Scientist: Let's begin with the target surface the antibody covers. The target is a DUF3892 domain-containing protein from bacteria, and the patch combines the chain's flexible start, strands carrying exposed tryptophans, an asparagine- and glycine-rich loop, and one face of a helix. What would a binder need there?

Colleague: Greasy, flat side chains could cover the tryptophans, while polar ones could satisfy the loop's exposed backbone. Every structure here is a model, and every effect on binding comes from a computed interface score, not an experiment; whether any design really binds is unknown.

Scientist: Here are the sequences, with residues numbered sequentially along each chain.

Target: MADVQVTCINKRDRNSTHEGITHLGNPNSANGGWKWTRAQVIASIEAKDNTFYTMVNGNRGNIGVVDGPNGKYVRTYADGKWNDNLLALPECS

Starting antibody, heavy and light chains: VH: EVQLVESGGGLVKPGGSLRLSCAASGFTFSNSRMSWVRQTPEKRLEWVATISPVEGKMYFPDSVQGRFTISRDNAKNSLYLQMNSLRAEDTAVYYCARYLTDNPYNFMLSWGQGTTVTVSS VL: DIVMTQTPLSLSVTPGQPASISCKSSQSIEHSFGINRLNWYLQKPGQSPQLLIYLASNRFSGVPDRFSGSGSGTDFTLKISRVEAEDVGVYYCLQNFGGLATFGGGTKVEIK

This is the structural model for those sequences.
């Protein structure tokens, strides 16, 4: 399974929390970059096709799936704890 | 520039063994999923082995399971295929192939030139 | 195991005419949410295979726009809108569902 850096997100609006993340991507990866829906990223994680991560201020965050009351979403974790590093990423074009 | 150079092919009798090598350069080998794919004299392409960069998981089709072993040496940027109990149907050109490593599509991107294995009495 | 059936086995095409190649899988290769790991490769004479199309419909960088891929689930098609002399070779589909890969049997494209 590939270990893939996420460098941008889209949200329903600028004030959305993690549950509002709609897309994850990396425009600077090889071959013109990529942008996937949240659902595609979740399916990939659960199928064990890929792992996804962020690098924020030199700190790696792993992207995991959270089964929330309003459906599944994604969030970063490090050292066994969830954090907000995904929300720090710039918007995907 | 990405380069994949296979070596170790040759003529071997049925039941014999052969070890193939693939020397890689021009990309981060330790992060790459790598495969061996063979092309038969009839020009069919057959996947024969994959090794993941994470946890080193290995995958094989039933046709070679238990006879072939895939390995990698990340310090030497090298991929290996150990082939045992060779049969005439293993006669093929063997390619190593790399996957795109920095996006989630997991497709074979680059192939080497191939090395020829002939299994004959 | 997933069997990929590719048709036709060969095509002889007048230059400038279209070509169409079919690839059918024995079971659906669609991941949740429409991801189909179906790739198309061209092997030109004397060369290694080169990637044309990934994820059923995406052209790889530098591939001419006369190549297009379509389909989902079990039925996939590669089209060449106007065949050129440089398009001669053997075309293969490849599925990679669940980490196990299988190729179609190949379609030889020739100019007549």
């Amino acid at each position: 399974m590939a270990d893939v850096q996420v460098t941008c997100i889209n949200k329903r609006d600028r004030n959305s929390t993690h549950e509002g993340i709609t897309h994850l991507g990396n425009p600077n990866s090889a071959n013109g970059g990529w942008k996937w829906t949240r659902a595609q990223v979740i399916a990939s994680i659960e199928a064990k096709d890929n792992t996804f991560y962020t690098m924020v201020n030199g700190n790696r965050g792993n992207i995991g799936v959270v089964d929330g009351p309003n459906g599944k979403y994604v969030r970063t974790y490090a050292d066994g704890k969830w954090n907000d590093n995904l929300l720090a990423l710039p918007e995907c074009s | 520039e990405v380069q994949l150079v296979e070596s170790g092919g040759g003529l071997v009798k049925p039941g014999g063994s052969l070890r193939l090598s693939c020397a890689a350069s021009g990309f981060t080998f330790s992060n790459s999923r790598m495969s061996w794919v063979r092309q038969t004299p009839e020009k069919r392409l057959e996947w024969v082995a994959t090794i993941s960069p994470v946890e080193g998981k290995m995958y094989f089709p039933d046709s070679v399971q238990g006879r072939f072993t895939i390995s990698r040496d990340n310090a030497k940027n090298s991929l290996y295929l150990q082939m045992n109990s060779l049969r005439a149907e293993d006669t093929a050109v063997y390619y190593c192939a790399r996957y795109l490593t920095d996006n989630p599509y997991n497709f074979m991107l680059s192939w080497g030139q191939g090395t020829t294995v002939t299994v004959s009495s | 195991d997933i069997v990929m059936t590719q048709t036709p086995l060969s095509l002889s095409v007048t230059p400038g005419q279209p070509a169409s190649i079919s690839c059918k899988s024995s079971q659906s290769i669609e991941h949740s949410f429409g991801i189909n790991r179906l790739n198309w490769y061209l092997q030109k004479p004397g060369q290694s295979p080169q990637l044309l199309i990934y994820l059923a419909s995406n052209r790889f960088s530098g591939v001419p726009d006369r190549f297009s891929g379509s389909g989902s689930g079990t039925d996939f098609t590669l089209k060449i809108s106007r065949v050129e002399a440089e398009d001669v070779g053997v075309y293969y589909c490849l599925q990679n569902f669940g980490g196990l890969a299988t190729f179609g049997g190949g379609t030889k494209v020739e100019i007549k």

Scientist: How does this starting design, our first baseline, sit on the target?

Colleague: Heavy Pro104, in the third heavy loop, nestles among target Val4, Trp34, Trp36 and Phe52. Its neighbor Asn106 hydrogen-bonds to target Asp49 and Asn50. From the first light loop, Phe33 covers helix residues Ala39, Gln40 and Ala43, Ile35 touches Trp36 and Gln40, and Arg37 forms a salt bridge with Asp49. Heavy Arg33 lies against Met1.

Scientist: Take heavy D102N + heavy Y105N + light I35L. What happens?

Colleague: This mutant is predicted to improve binding, so all three substitutions enter the baseline. Heavy Asp102 held the loop at Ser29 and Ala30; Asn102 instead reaches the backbone of Gln5 with its side chain and Trp34 with its own backbone. Tyr105 loses its contacts with Trp34 and most of those with Trp36, while light Leu35 stays on Trp36. The new links from Asn102 may help, but the three effects can't be separated.

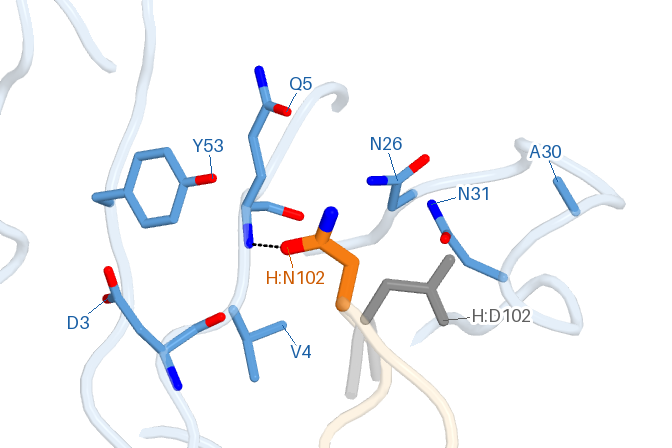
Heavy D102N beside target Asp3, Val4, Gln5, Asn26, Ala30, Asn31 and Tyr53, with the old side chain gray, the new one orange and the target blue. The close-ups each come from a single predicted structure, whose polar contacts are dashed; some don't hold up in repeat predictions, and the text doesn't count them.

Scientist: Next, heavy L100P + heavy N102D, which returns an aspartate to position 102.

Colleague: It scores below the baseline, which stays put. Leu100 had touched Asn31, and Pro100 has no lasting contact. Asp102 gains hydrogen bonds to Ser29, Asn31 and the Ala30 backbone but gives up those to Gln5 and Trp34. The pose also shifts, and Ser52 and Val54 lose their contacts with Met1 and Asp3. More hydrogen bonds at one residue apparently don't repay losses elsewhere.

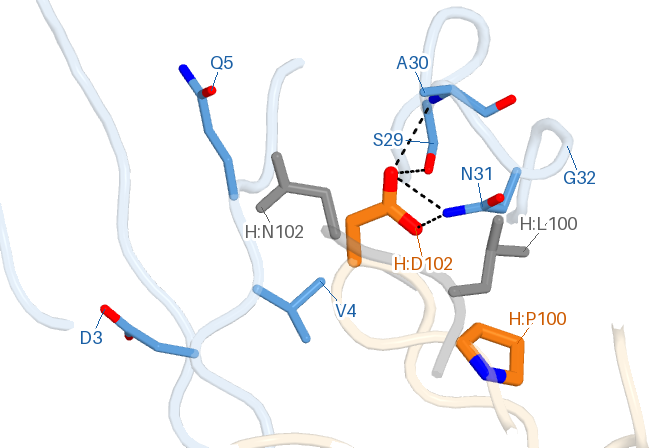
Heavy N102D and L100P, with target Asp3, Val4, Gln5, Ser29, Ala30, Asn31 and Gly32.

Scientist: What about heavy P53Y + heavy P104I?

Colleague: Together they are predicted to destabilize the complex severely, and the baseline holds. The model can't place this mutant reliably, so there are no new contacts to interpret. Before the change, Pro53 merely grazed Met1 and Asp3, whereas Pro104 filled the pocket around the two tryptophans. Losing that proline is the likelier cause, though the pairing leaves it unproven.

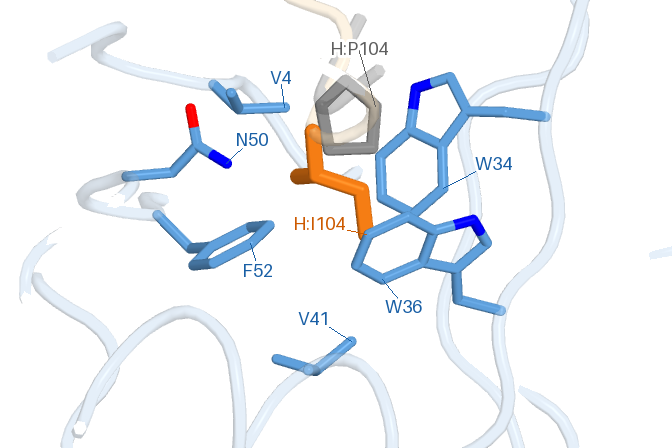
Heavy P104I, with target Val4, Trp34, Trp36, Val41, Asn50 and Phe52.

Scientist: And heavy V54I + heavy P104D + heavy N105Y?

Colleague: Predicted affinity decreases sharply; nothing is carried forward. Again no trustworthy placement emerges. In the baseline, Val54 rests on Asp3, Pro104 fills the tryptophan pocket and Asn105 only brushes Trp36. A charged aspartate is a poor match for such greasy surroundings, which may explain the result, but the mutant can't judge Ile54 or Tyr105 separately.

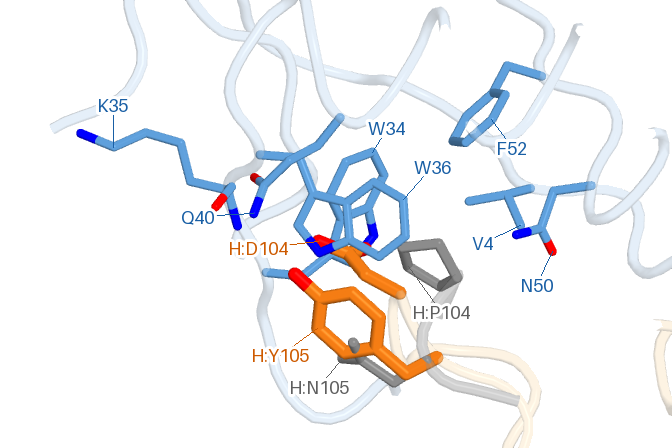
Heavy P104D and N105Y laid onto the earlier design's pose, with target Val4, Trp34, Lys35, Trp36, Gln40, Asn50 and Phe52.

Scientist: Now heavy R33H + heavy N106R.

Colleague: This pair is computed to be favorable, and both substitutions join the baseline. His33 touches Ala2 as well as Met1, where Arg33 met Met1 alone. Arg106 keeps the hydrogen bond to Asn50 and adds a salt bridge and a backbone hydrogen bond at Asp49. Opposite charges make Arg106 a sensible fit, although His33 may contribute too. Nearby, Glu55 now holds Met1, and Asn105 hydrogen-bonds to Trp36.

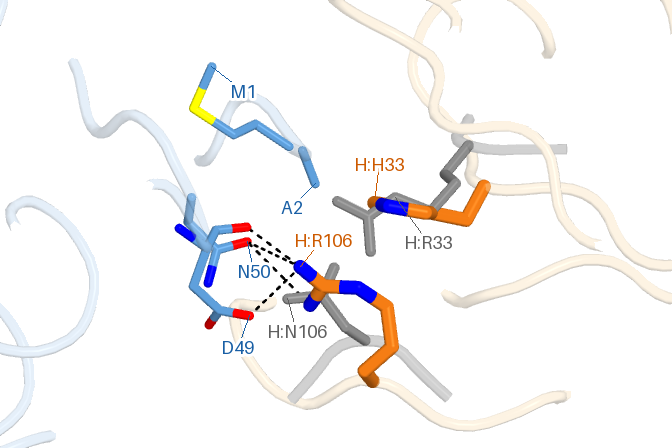
Heavy N106R and R33H, with target Met1, Ala2, Asp49 and Asn50.

Scientist: Does heavy N31K + heavy V54A + heavy N105S change much?

Colleague: Yes: it is predicted to impair binding badly, and the baseline remains. Asn31 had hydrogen-bonded to the Asp3 backbone, but Lys31 only skims Tyr53. Val54 had gripped Met1 and Ala2, and the smaller Ala54 has no stable contact. Ser105 loses the hydrogen bond to Trp36. All three anchors weaken together, so the blame is shared.

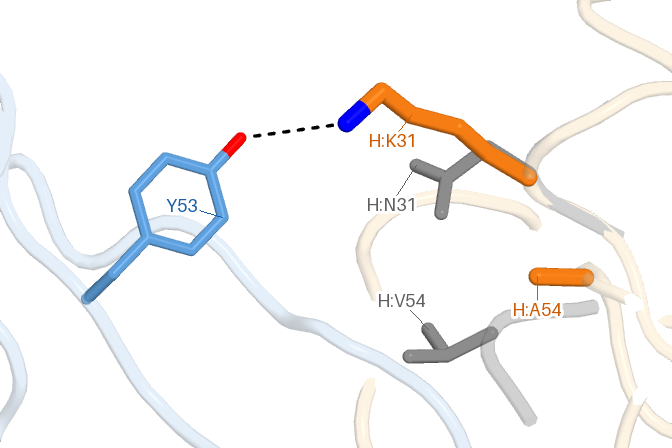
Heavy V54A and N31K, with the old binder laid onto the new pose and target Tyr53 shown.

Scientist: Try heavy T101M + light L35M.

Colleague: The mutant scores below the baseline, so neither substitution is kept. Thr101 had only a marginal contact with Asn31, and Met101 has none that lasts. Light Met35 still covers Trp36, as Leu35 did. The visible losses lie elsewhere: heavy Asn31 lets go of Asp3, and His33 of Met1. The direct contacts don't show why.

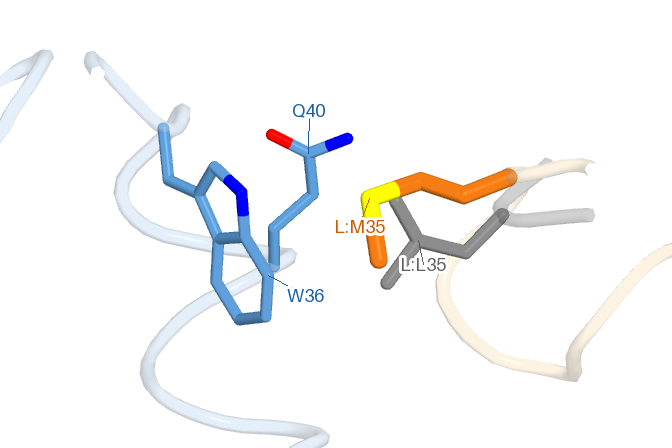
Light L35M, with target Trp36 and Gln40.

Scientist: How about two larger aromatics, heavy H33W + heavy L100Y?

Colleague: They are computed to be strongly unfavorable, and the baseline is unchanged. Yet Trp33 still touches Met1 and Ala2, and Tyr100 gains hydrogen bonds to the backbone of Ser29, Ala30 and Asn31, where Leu100 had simply lain against Asn31. The contacts don't explain this drop; perhaps the bulk costs more than it earns.

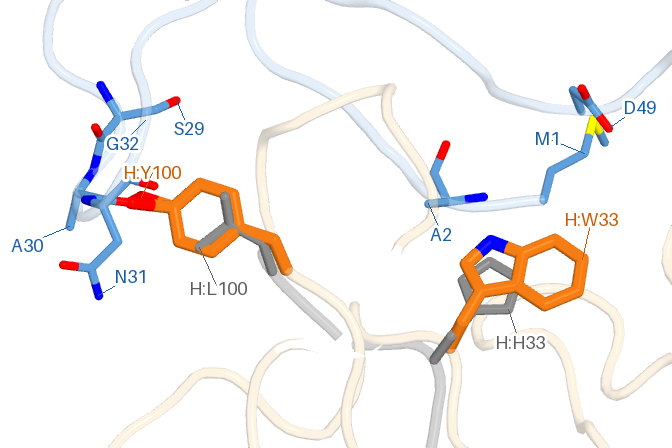
Heavy L100Y and H33W, with target Met1, Ala2, Ser29, Ala30, Asn31, Gly32 and Asp49.

Scientist: And heavy T101S + heavy R106N + light L35I, two of which restore starting residues?

Colleague: Predicted affinity decreases greatly, leaving the baseline as it was. The model finds no dependable pose. Asn106 cannot supply the positive charge that Arg106 offered Asp49, which may matter, but the starting design tolerated both Asn106 and light Ile35. The combination must therefore be judged as a whole.

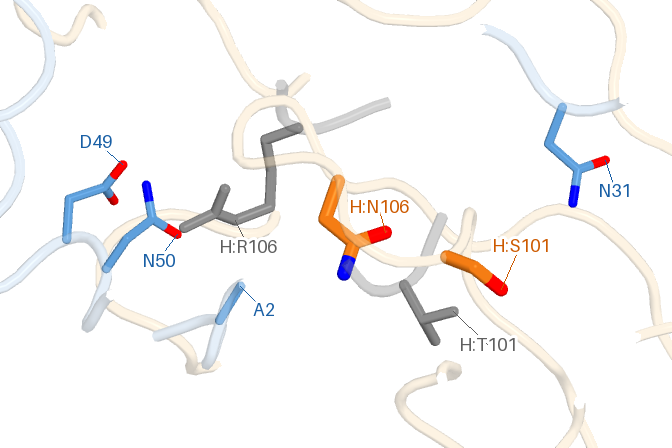
Heavy R106N and T101S, with target Ala2, Asn31, Asp49 and Asn50.

Scientist: Then heavy N31D + heavy E55D.

Colleague: It scores level with the baseline, so neither substitution is adopted. Asp31 loses Asn31's hydrogen bond to the Asp3 backbone, while Asp55 keeps Glu55's hold on Met1 despite being shorter. Ser52 also picks up Met1, and Val54 reaches Asp3, which may offset the loss.

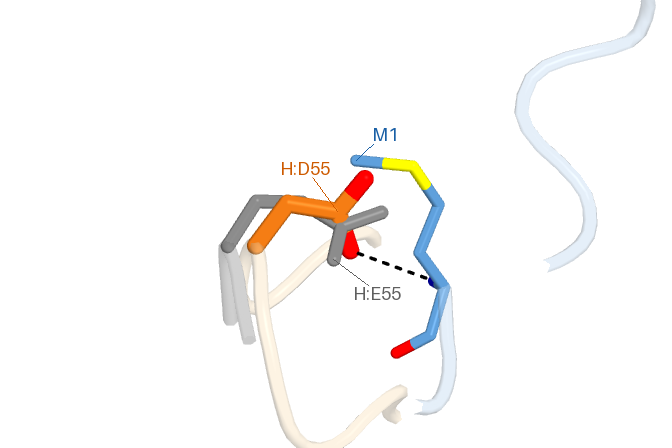
Heavy E55D, with target Met1.

Scientist: What of heavy P104N + light F33W?

Colleague: This one is predicted to destabilize the complex heavily; the baseline stays. With no reliable pose, only the old contacts can guide us: Pro104 among Val4, Trp34, Trp36 and Phe52, and light Phe33 on Ala39 and Ala43. Polar Asn104 suits that greasy pocket poorly, but Trp33 could share the blame.

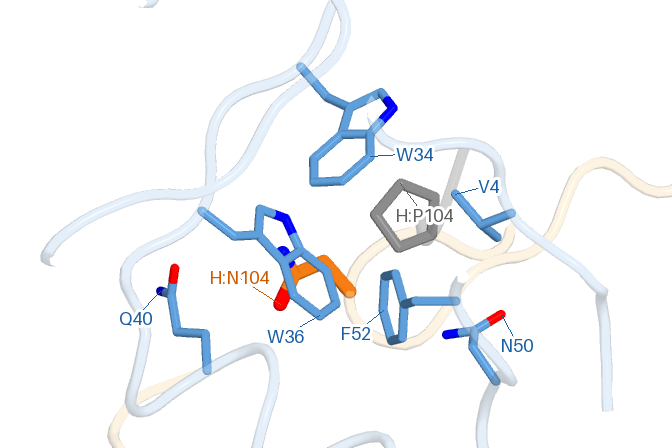
Heavy P104N laid onto the earlier design's pose, with target Val4, Trp34, Trp36, Gln40, Asn50 and Phe52.

Scientist: Consider heavy V54K + light F33T + light L35Y.

Colleague: It is predicted to impair binding by a large margin, and none of it carries over. Lys54 drops Val54's contacts with Met1 and Ala2. Light Thr33 reaches only Ala43, losing Ala39, whereas Tyr35 holds Trp36 and adds Gln40. Swapping greasy side chains for a charged one and a small polar one probably hurts, in proportions we can't assign.

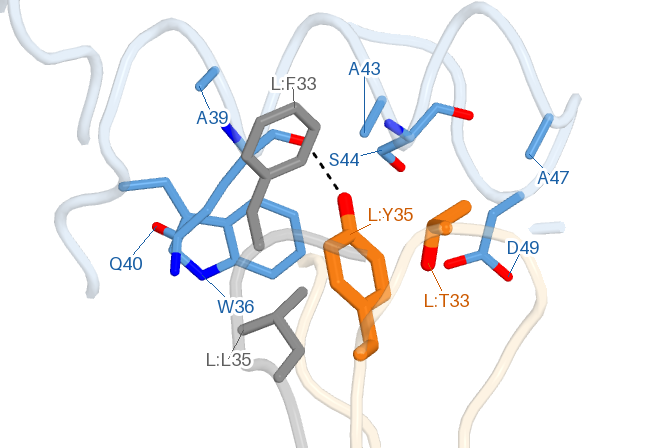
Light L35Y and F33T, with target Trp36, Ala39, Gln40, Ala43, Ser44, Ala47 and Asp49.

Scientist: Would staying greasy help, as in heavy P104L + light F33V?

Colleague: No, this mutant scores far below the baseline, which stands. Leu104 keeps both tryptophans but loses Val4 and Phe52. Light Val33 moves from Ala39 and Ala43 to Trp36 and Gln40, and the whole pose shifts. Greasiness alone seems insufficient; shape probably counts as well.

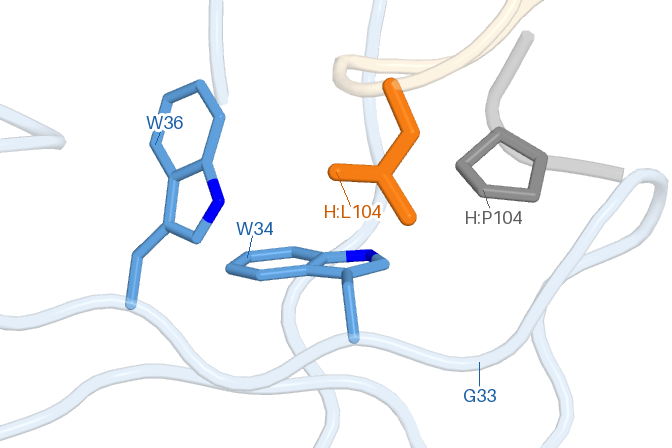
Heavy P104L, with the old binder laid onto the new pose and target Gly33, Trp34 and Trp36 shown.

Scientist: And light F33N + light L35Q?

Colleague: Both are light-chain substitutions, and together they are computed to be highly unfavorable; the baseline persists. Asn33 just grazes Gln40 instead of covering Ala39 and Ala43, and Gln35 hardly meets Trp36. Polar side chains likely make poor covers for this greasy area. The pose shifts too, costing heavy-chain contacts at Met1 and Ala2.

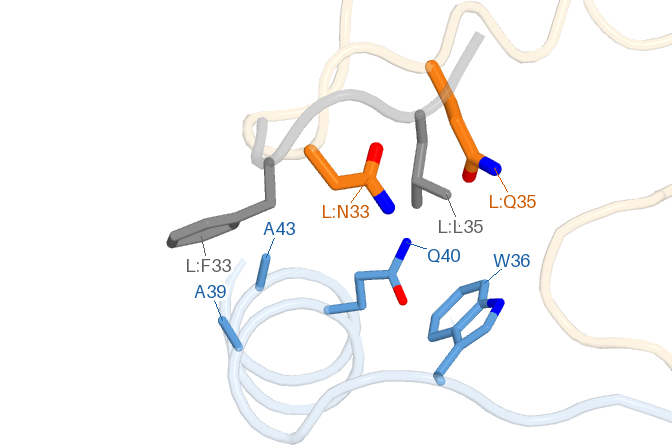
Light F33N and L35Q, with target Trp36, Ala39, Gln40 and Ala43.

Scientist: Now heavy V54I + heavy L100P, both seen before in other company.

Colleague: Here predicted affinity increases greatly, and both substitutions enter the baseline. Ile54 touches Met1, Ala2 and Asp3, one residue more than Val54, though it loses a backbone hydrogen bond to Met1. Pro100 rests on Asn31 as Leu100 did, and neighboring Thr101 gains a backbone hydrogen bond there. Ile54's extra greasy bulk may help, but the pair can't be split. His33 gives up its contacts with Met1 and Ala2.

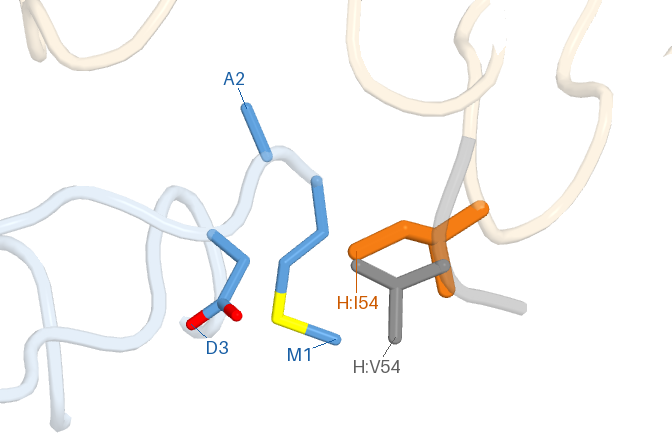
Heavy V54I, with target Met1, Ala2 and Asp3.

Scientist: Which design is best overall, and what does it carry?

Colleague: That last mutant, predicted to bind far better than the start. It carries heavy R33H + V54I + L100P + D102N + Y105N + N106R and light I35L.

Final antibody, heavy and light chains: VH: EVQLVESGGGLVKPGGSLRLSCAASGFTFSNSHMSWVRQTPEKRLEWVATISPIEGKMYFPDSVQGRFTISRDNAKNSLYLQMNSLRAEDTAVYYCARYPTNNPNRFMLSWGQGTTVTVSS VL: DIVMTQTPLSLSVTPGQPASISCKSSQSIEHSFGLNRLNWYLQKPGQSPQLLIYLASNRFSGVPDRFSGSGSGTDFTLKISRVEAEDVGVYYCLQNFGGLATFGGGTKVEIK

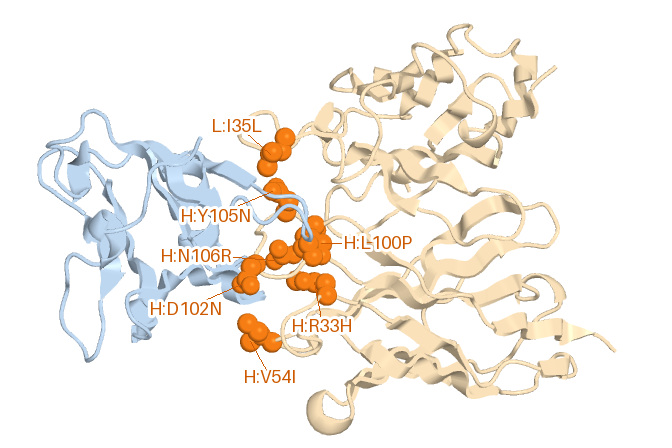
The whole final complex, target pale blue and binder pale orange, with side chains that differ from the start as orange spheres.

Scientist: So what does this target want from a binder?

Colleague: The predictions favor proline at heavy 104, against Val4, Trp34, Trp36 and Phe52: Ile, Leu, Asn and Asp all appear in mutants that fall far, though always with partners. They favor phenylalanine at light 33, over the helix; Trp, Thr, Val and Asn fare badly there, also in combinations. Light 35 seems to want a greasy side chain on Trp36, with Leu the best supported and Gln a poor prospect.

At heavy 54, Val or Ile suits the chain's start, while Ala and Lys accompany large losses. Heavy 106 favors arginine near Asp49 and Asn50, and heavy 102 favors asparagine, reaching Gln5 and Trp34. Asparagine at heavy 105 can hydrogen-bond to Trp36. Proline at heavy 100 depends on context: it accompanies a loss beside Asp102 and a large gain beside Ile54. Avoid polar or charged side chains in the tryptophan pocket, and don't count contacts alone: bulky aromatics at heavy 33 and 100 make plenty, yet are predicted to bind far worse.